User: One methionine sits on a loop in an otherwise helical site on my target, a YpoC family protein from Macrococcus. My binder is a nanobody, numbered sequentially along its chain.

Target: MNTRVKELEQILDVYSSERMLNSNEAKQLLDEYYHYILHLMNELNGVSHEKQVSSFTIKPLNYDERIQYINERKYHFMGYQQMKTMINELNKLIAVQHIKKKRQQ

Starting nanobody: QVQLVESGGGSVQAGGSLRLSCAASGRTSSRVLVAWFRQAPGKERENVAVIWWSGGRTYYAESVKGRFTISRDNAKNTVYLQMNSLKPEDTAVYYCAALVKERDPYGNPIAVIYWGQGTQVTVSS

Computed backbone of the complex, before any changes:
């Protein structure tokens, strides 16, 4: 399910440790990684299309501020680390939601 | 398109050496880097070493520094991983990967990761 995201992280972690996140190819991978956050938000909120952030009703804690932080620092260590944290938190929220739906069936 | 084929895996006693090869074919002219990864049973795949094609910069995971050396042979279109002072903890399937600059159907630049099928390395105590 998350095979592509793991591939991105495996390469991006090397770029991050070498302080090369600002390279053109790393930026392309970071853009894809960022877009995956929106994909997870759609999954969490049960929608099939990407929406503006303000339209999501189910959000991680401080999501709006954290997305602004990420966008200002998308190609830097601090932005990449926040994206990793956000993706991890989103995966946990989706897993909890799935367990609750299964128990209600 | 790029195809990667690993070879050189096998069994060796602790303290021994092996040399892995990653032969590339296809459209390799836009290759950015080649990396070795490994995956031990029950563990996530982890990066071992990287060589950037332009400039030849290298990177090594802390667990292999001083023991493993990544290198390339441009004439053979092959990247090598020389593994010395092998430990049982190095037992894993080793994969090579290449990051290649390509374009999507709309002409926008993208980066694509290609993987080989892997080669088994077993280090016995």

Model: That is target Met20, which nanobody Trp52 and Arg57 rest against. All structures and binding changes here come from computation, not measurement. Replacements are always in the nanobody, and each variant is compared with the running best, initially your starting sequence.

User: Pro109 in CDR3 grazes target Gln28. Should I expect Pro109His to boost binding?

Model: No, expect no change. Histidine also just grazes Gln28, suggesting a peripheral position.

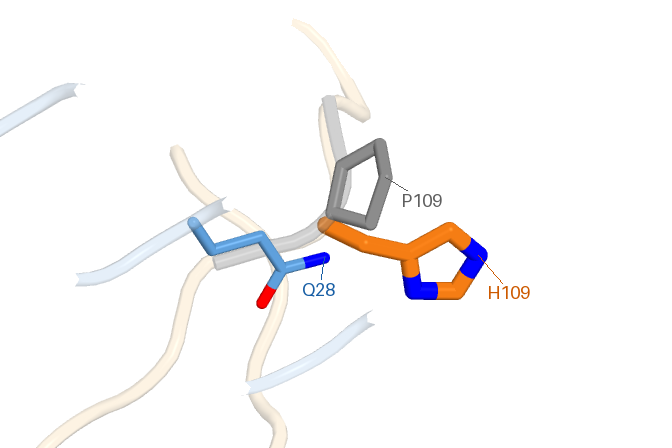
Pro109His near target Gln28, with the old side chain gray, the new one orange and target residues blue. Throughout, dashed lines are the polar contacts of just the one model drawn; a bond that most other predictions lack is treated as absent in the text.

User: Val32 in CDR1 packs against target Glu25, and Ile113 in CDR3 against target Glu7 and Ile11. Is binding preserved in Val32Leu+Ile113Thr?

Model: No, predicted binding falls sharply, and no reliable pose emerges. Smaller, polar threonine may cover Ile11 poorly, but either replacement could be responsible.

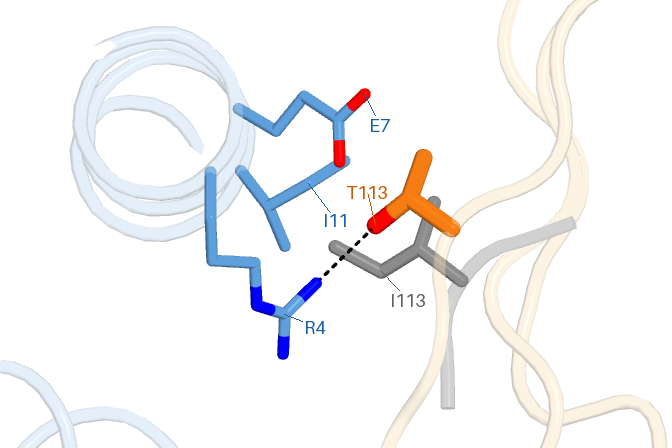
Ile113Thr with target Arg4, Glu7 and Ile11.

User: Arg57 in CDR2 forms a salt bridge with target Glu18 and leans on Met20. I'm curious whether Arg57Tyr holds the target more firmly.

Model: No, far less firmly in the prediction, with no dependable pose. Tyrosine lacks the positive charge that probably anchors this loop to Glu18.

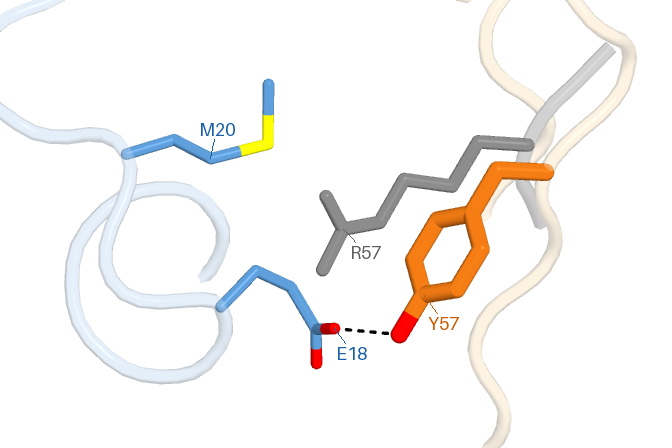
Arg57Tyr with target Glu18 and Met20.

User: Val32 meets target Glu25, while Ile110 in CDR3 brushes target Gln28. Is Val32Ile+Ile110Val deleterious?

Model: No, it is predicted to be neutral. Both contacts persist, as seems reasonable for swaps between similar branched side chains.

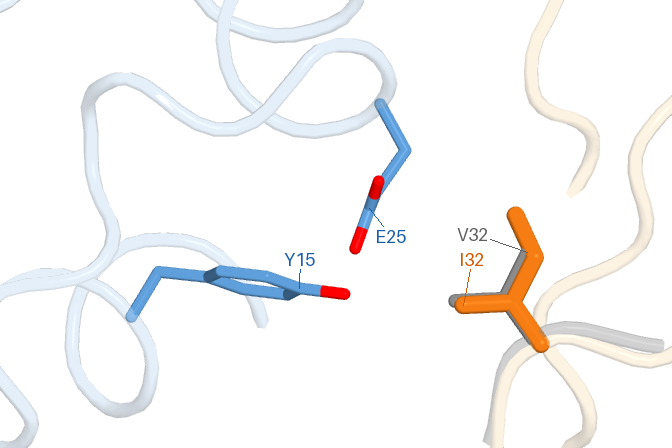
Val32Ile with target Tyr15 and Glu25.

User: I'd welcome your opinion on whether Ile113His, at the contact with target Glu7 and Ile11, pushes affinity up or down.

Model: Far down, by prediction, and the binder finds no convincing placement. This replacement stands alone, so together with the threonine variant it suggests that the spot needs a nonpolar side chain.

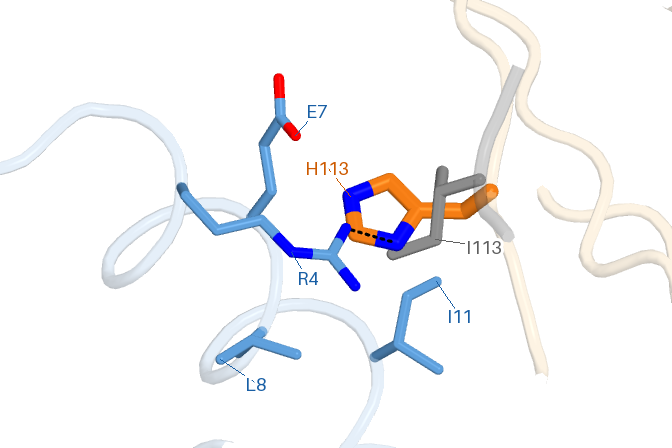
Ile113His with target Arg4, Glu7, Leu8 and Ile11.

User: Tyr59 in CDR2 lies against target Val14 and Glu18, and Ile110 skims target Gln28. Classify Tyr59Phe+Ile110Thr as affinity-enhancing, affinity-reducing or neutral.

Model: Neutral, as modelled. Phenylalanine keeps the same partners and threonine still skims Gln28, so the tyrosine hydroxyl looks dispensable.

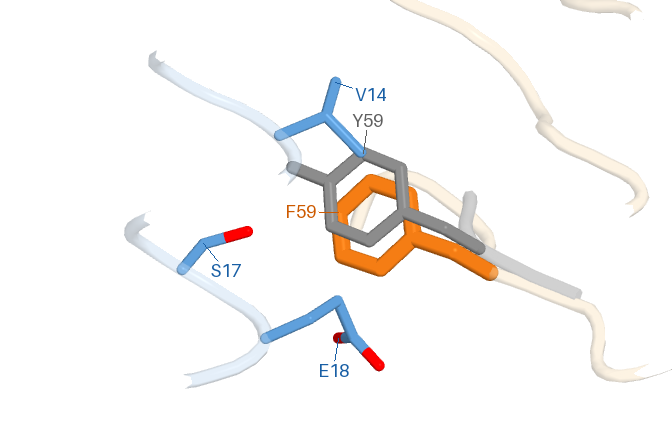
Tyr59Phe with target Val14, Ser17 and Glu18.

User: Tyr59 covers target Val14 and Glu18, whereas Pro105 in CDR3 has no steady contact. Should I expect a boost from Tyr59Trp+Pro105Ser?

Model: Yes, a boost is likely, and this becomes the running best. Tryptophan keeps those partners, and Ser105 stays clear. The backbone of binder Ala111 gains a hydrogen bond to target Arg4, while framework Arg45 and Asn47 lose packing against target Gln10 and Val14, respectively. The larger ring may cover the helix better, though serine could also contribute.

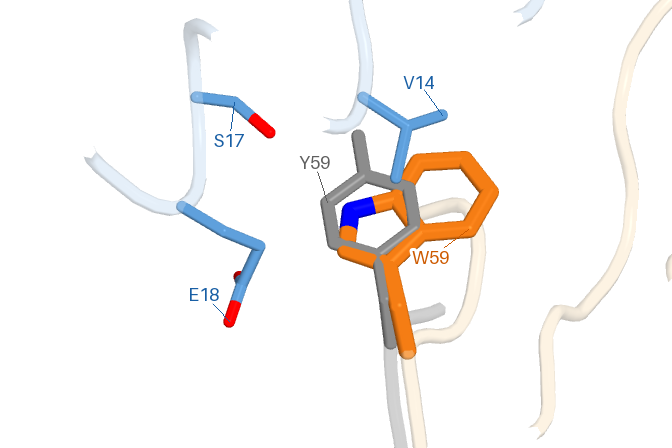
Tyr59Trp with target Val14, Ser17 and Glu18.

User: Now Trp59 covers target Val14 and Glu18, and CDR3's Asp104 and Ser105 make no lasting contact. Is binding preserved in Trp59Tyr+Asp104Asn+Ser105Pro?

Model: No, predicted binding is reduced. Tyr59 keeps the same partners and binder Asn47 regains Val14, but Trp52 loses hold of target Tyr15, and the bond to target Arg4 disappears. Undoing the previous pair plausibly explains this, although Asn104 is not tested separately.

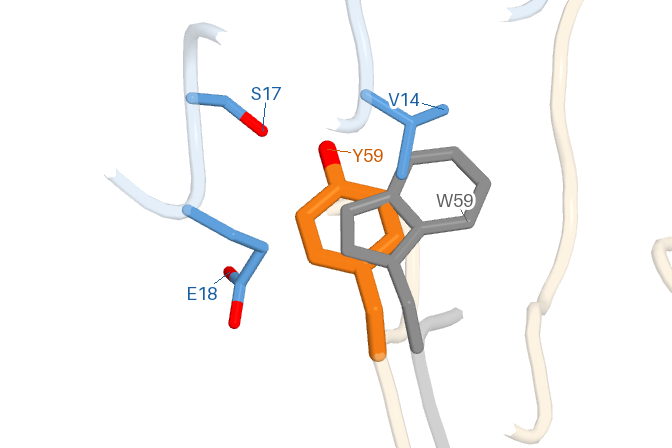
Trp59Tyr with target Val14, Ser17 and Glu18.

User: Arg57 pairs with target Glu18 and touches Met20, while Pro109 grazes target Gln28. Does Arg57Thr+Pro109Leu leave the target bound more firmly?

Model: No, much less firmly by prediction, without a trustworthy pose. Short, uncharged threonine cannot form the salt bridge, making it the likelier cause.

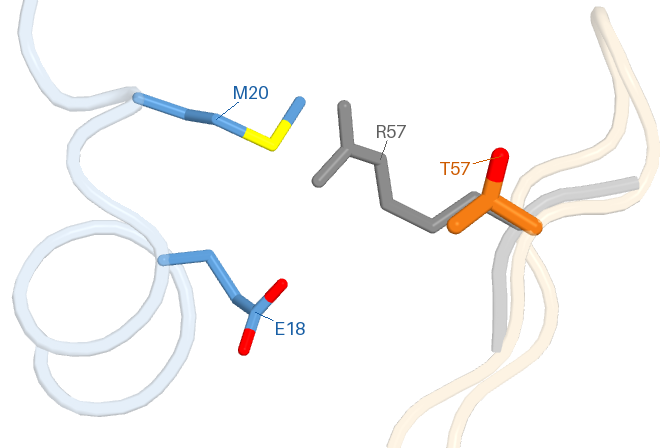
Arg57Thr, laid onto the earlier design's pose, with target Glu18 and Met20.

User: Ile110 only brushes target Gln28. Is Ile110Lys deleterious?

Model: No, it is computed to be neutral. Lysine makes the same faint contact, and this edge probably leaves its charge in water.

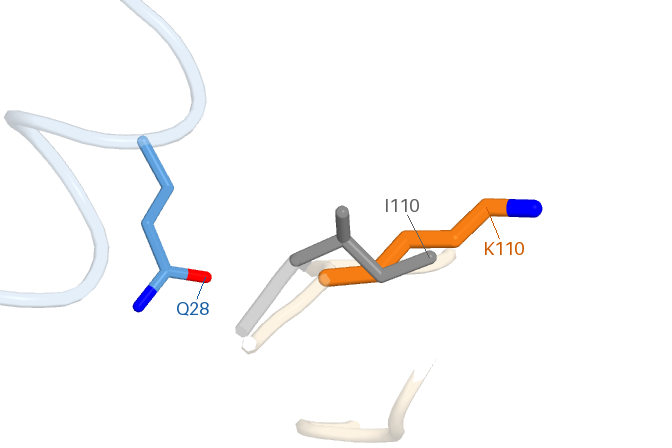
Ile110Lys with target Gln28.

User: Arg57 engages target Glu18 and Met20, Leu99 in CDR3 meets target Leu29, and Pro109 grazes target Gln28. Does Arg57His+Leu99Phe+Pro109Asp push affinity up or down?

Model: Down, the prediction says. Histidine keeps only a hydrogen bond to Glu18. Phe99 touches target Glu25 as well as Leu29, Asp109 stays marginal, and framework Phe37 loses target Ile11. The missing salt bridge is a plausible cause, though not an isolated one.

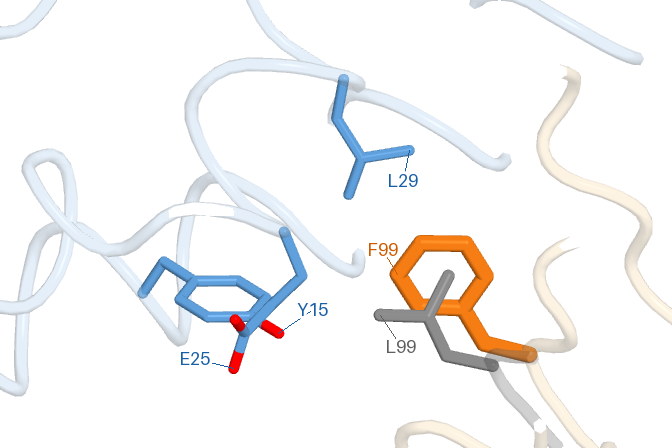
Leu99Phe with target Tyr15, Glu25 and Leu29.

User: Arg31 in CDR1 has no steady target contact. How would you classify Arg31Ile?

Model: As neutral in predicted affinity. Isoleucine makes no steady contact either.

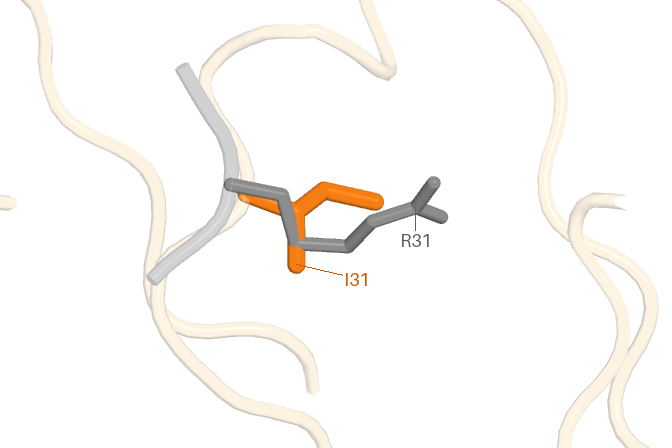
Arg31Ile, with no target residue close enough to draw.

User: In CDR1, Val32 touches target Glu25 and Leu33 touches target Tyr15. Should Val32Ile+Leu33Ile boost binding?

Model: No, expect no change. Both contacts remain and Ile33 also reaches target Ile11, apparently without benefit.

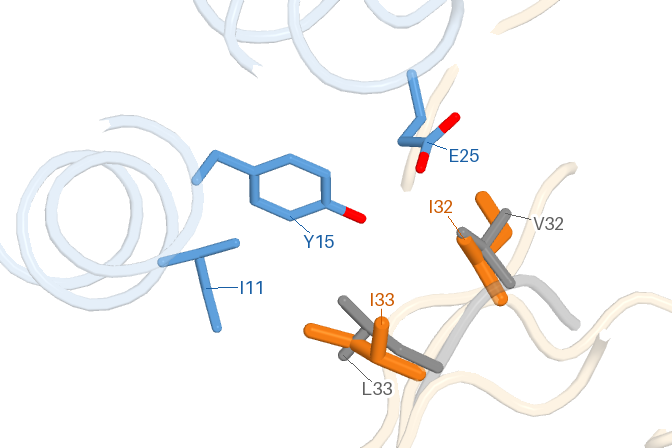
Leu33Ile and Val32Ile with target Ile11, Tyr15 and Glu25.

User: Does Arg57Asp preserve binding, in place of the arginine against target Glu18 and Met20?

Model: No, predicted binding drops steeply, and no credible pose remains. Aspartate would put a negative charge beside Glu18, probably turning attraction into repulsion.

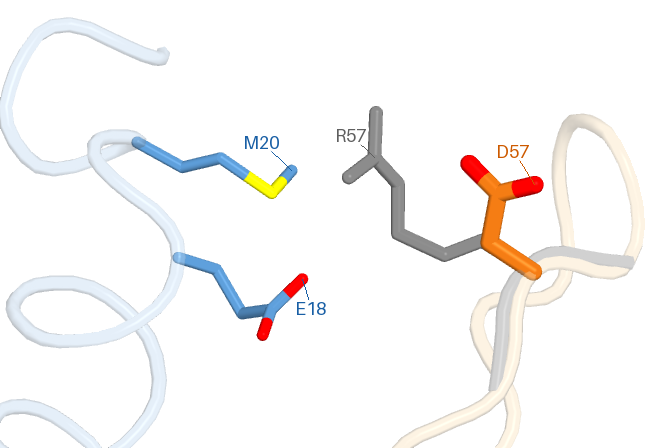
Arg57Asp, laid onto the earlier design's pose, with target Glu18 and Met20.

User: Trp52 in CDR2 packs against target Val14, Tyr15 and Met20, hydrogen bonding to Tyr15. Trp59 covers target Val14 and Glu18. Ala111 in CDR3 touches target Leu29 and bonds through its backbone to Arg4. I'm curious whether Trp52Phe+Trp59Tyr+Ala111Leu binds more firmly.

Model: No, about as firmly, as modelled. Both smaller rings leave Val14, Phe52 loses the hydrogen bond, and Tyr59 lies against target Ser17 and Glu18. Leu111 adds target Glu25 and Gln28 to alanine's partners. Gains in CDR3 may offset losses in CDR2.

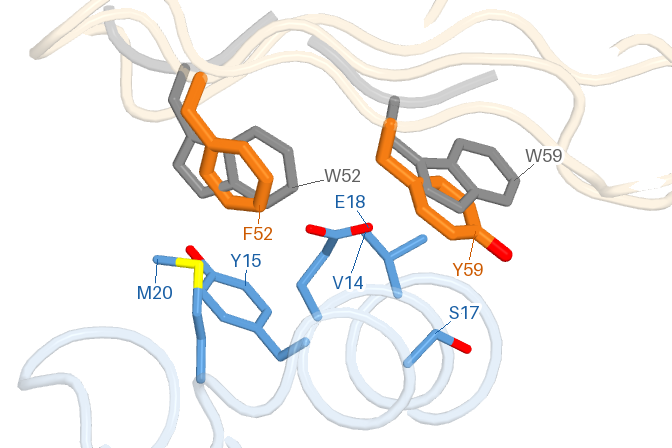
Trp52Phe and Trp59Tyr with target Val14, Tyr15, Ser17, Glu18 and Met20.

User: Thr28 in CDR1 has no steady contact, Ile110 brushes target Gln28, and Ala111 meets target Arg4 and Leu29. Is Thr28Ile+Ile110Lys+Ala111Leu deleterious?

Model: No, it is predicted to be advantageous, and all three replacements enter the running best. Leu111 keeps the Arg4 bond and spreads across target Glu25, Gln28 and Leu29, while Ile28 stays clear and Lys110 remains marginal. Binder Pro109 gains a backbone hydrogen bond to Gln28, and Ile113 takes up target Ile11, as Phe37 loses Ile11 and Leu99 loses Leu29. Leucine's greater reach is the likeliest explanation, but no variant isolates it.

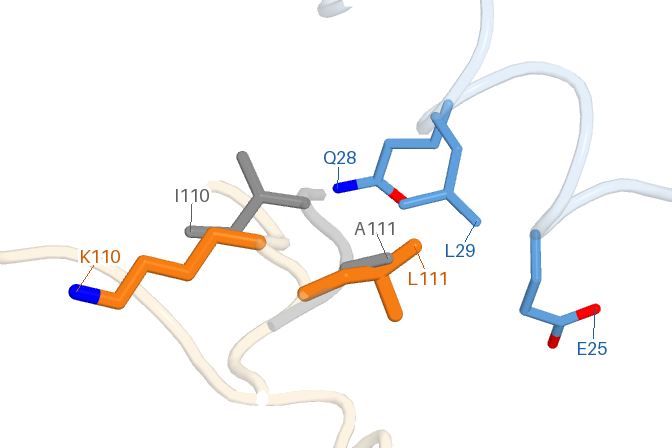
Ala111Leu and Ile110Lys with target Glu25, Gln28 and Leu29.

User: Arg31 still lacks a steady contact. On this background, does Arg31Ile push affinity up or down?

Model: Up, in the prediction, so it joins the running best. Ile31 makes no steady contact, and the Pro109 bond to target Gln28 and Ile113 packing against target Ile11 both lapse. The contacts don't explain the gain, and the same replacement is neutral on the earlier background.

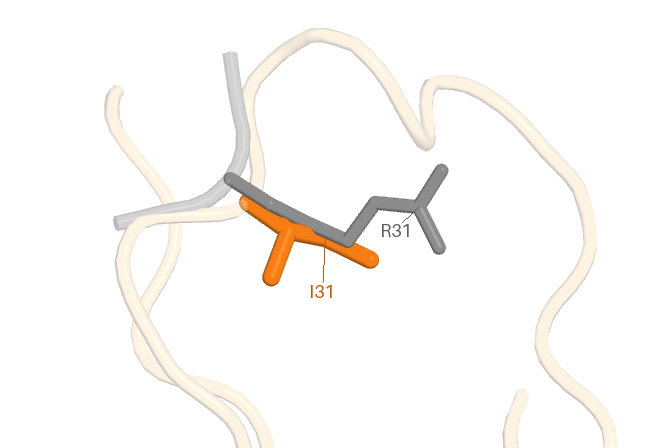
Arg31Ile, with no target residue within drawing range.

User: Arg57 holds target Glu18 and Met20, Lys101 in CDR3 forms a salt bridge with target Glu25, and Leu111 meets target Arg4, Glu25, Gln28 and Leu29. Classify Arg57Lys+Lys101Leu+Leu111Phe.

Model: Affinity-reducing, by prediction. Lys57 keeps the salt bridge and Phe111 keeps leucine's partners, but Leu101 loses touch with the target. Losing the charge pair with Glu25 may be the cost, though the other replacements could share the blame.

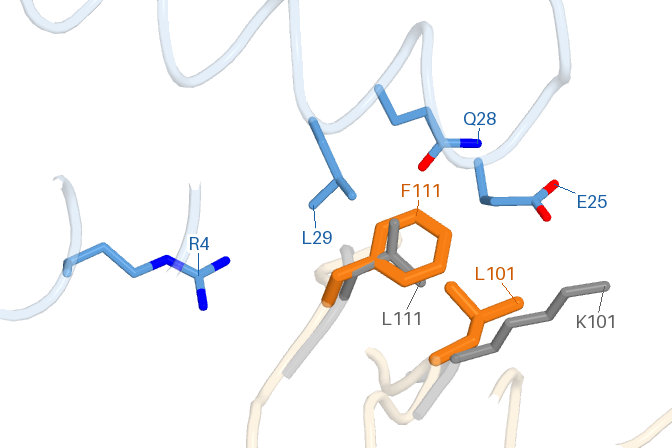
Leu111Phe and Lys101Leu with target Arg4, Glu25, Gln28 and Leu29.

User: Trp52 holds target Val14, Tyr15 and Met20, Leu99 now lightly touches target Ile11, Tyr15 and Leu29, and Leu111 spans target Arg4, Glu25, Gln28 and Leu29. Should I expect a boost from Trp52Phe+Leu99Ser+Leu111Phe?

Model: No, expect a large decline. Phe52 keeps its packing but loses the Tyr15 hydrogen bond, Ser99 makes no steady contact, and Phe111 retains its partners. Since Phe52 also appears in a neutral variant, a gap left by serine or strain from Phe111 may matter more.

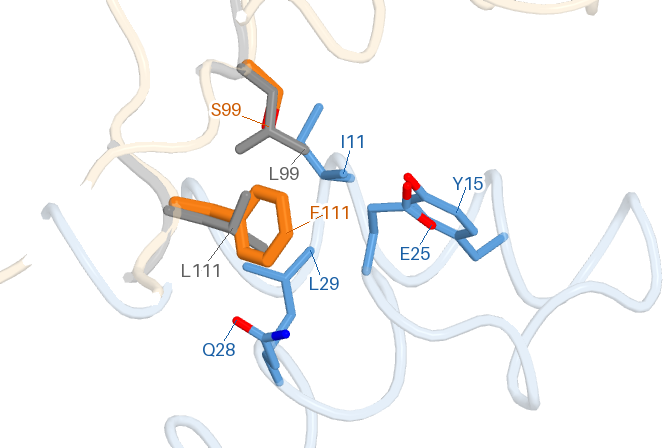
Leu111Phe and Leu99Ser with target Ile11, Tyr15, Glu25, Gln28 and Leu29.

User: Which design is best overall, and what does this target want?

Model: The best carries Thr28Ile+Arg31Ile+Tyr59Trp+Pro105Ser+Ile110Lys+Ala111Leu. It is predicted to bind far better than the start, with a confidently modelled interface.

Final nanobody: QVQLVESGGGSVQAGGSLRLSCAASGRISSIVLVAWFRQAPGKERENVAVIWWSGGRTWYAESVKGRFTISRDNAKNTVYLQMNSLKPEDTAVYYCAALVKERDSYGNPKLVIYWGQGTQVTVSS

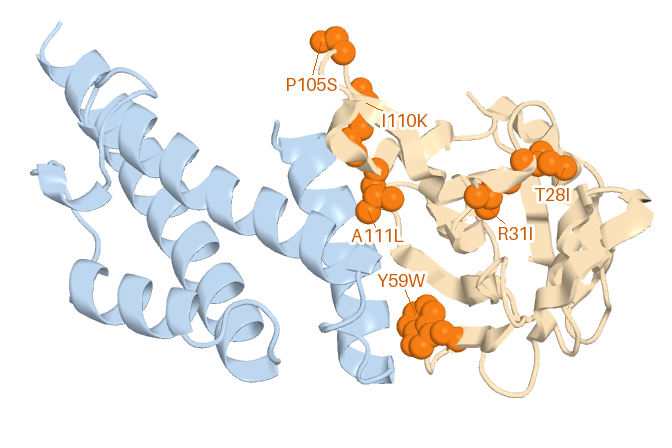
The final complex, with the target pale blue, the binder pale orange and side chains that differ from the start as orange spheres.

The predictions favor positive charges facing the target's glutamates: binder Arg57 at Glu18 and, less certainly, Lys101 at Glu25. They favor large aromatics over target Val14, with Trp52 also holding Tyr15 and Met20, and Trp59 hydrogen bonding to Ser17. In CDR3 they favor aliphatic side chains: Leu111 over target Glu25, Gln28 and Leu29, Ile113 beside Glu7, and probably Leu99. The framework contributes too, with Glu44 pairing with target Lys6, Phe37 and Arg45 meeting Gln10, and Trp115 bonding to Glu7.

Binder position 110 appears tolerant, as does 109 on thinner evidence. The predictions argue against uncharged or acidic residues at 57 and polar ones at 113. Serine at 99 and phenylalanine at 111 also warrant caution, although both appear only alongside other replacements.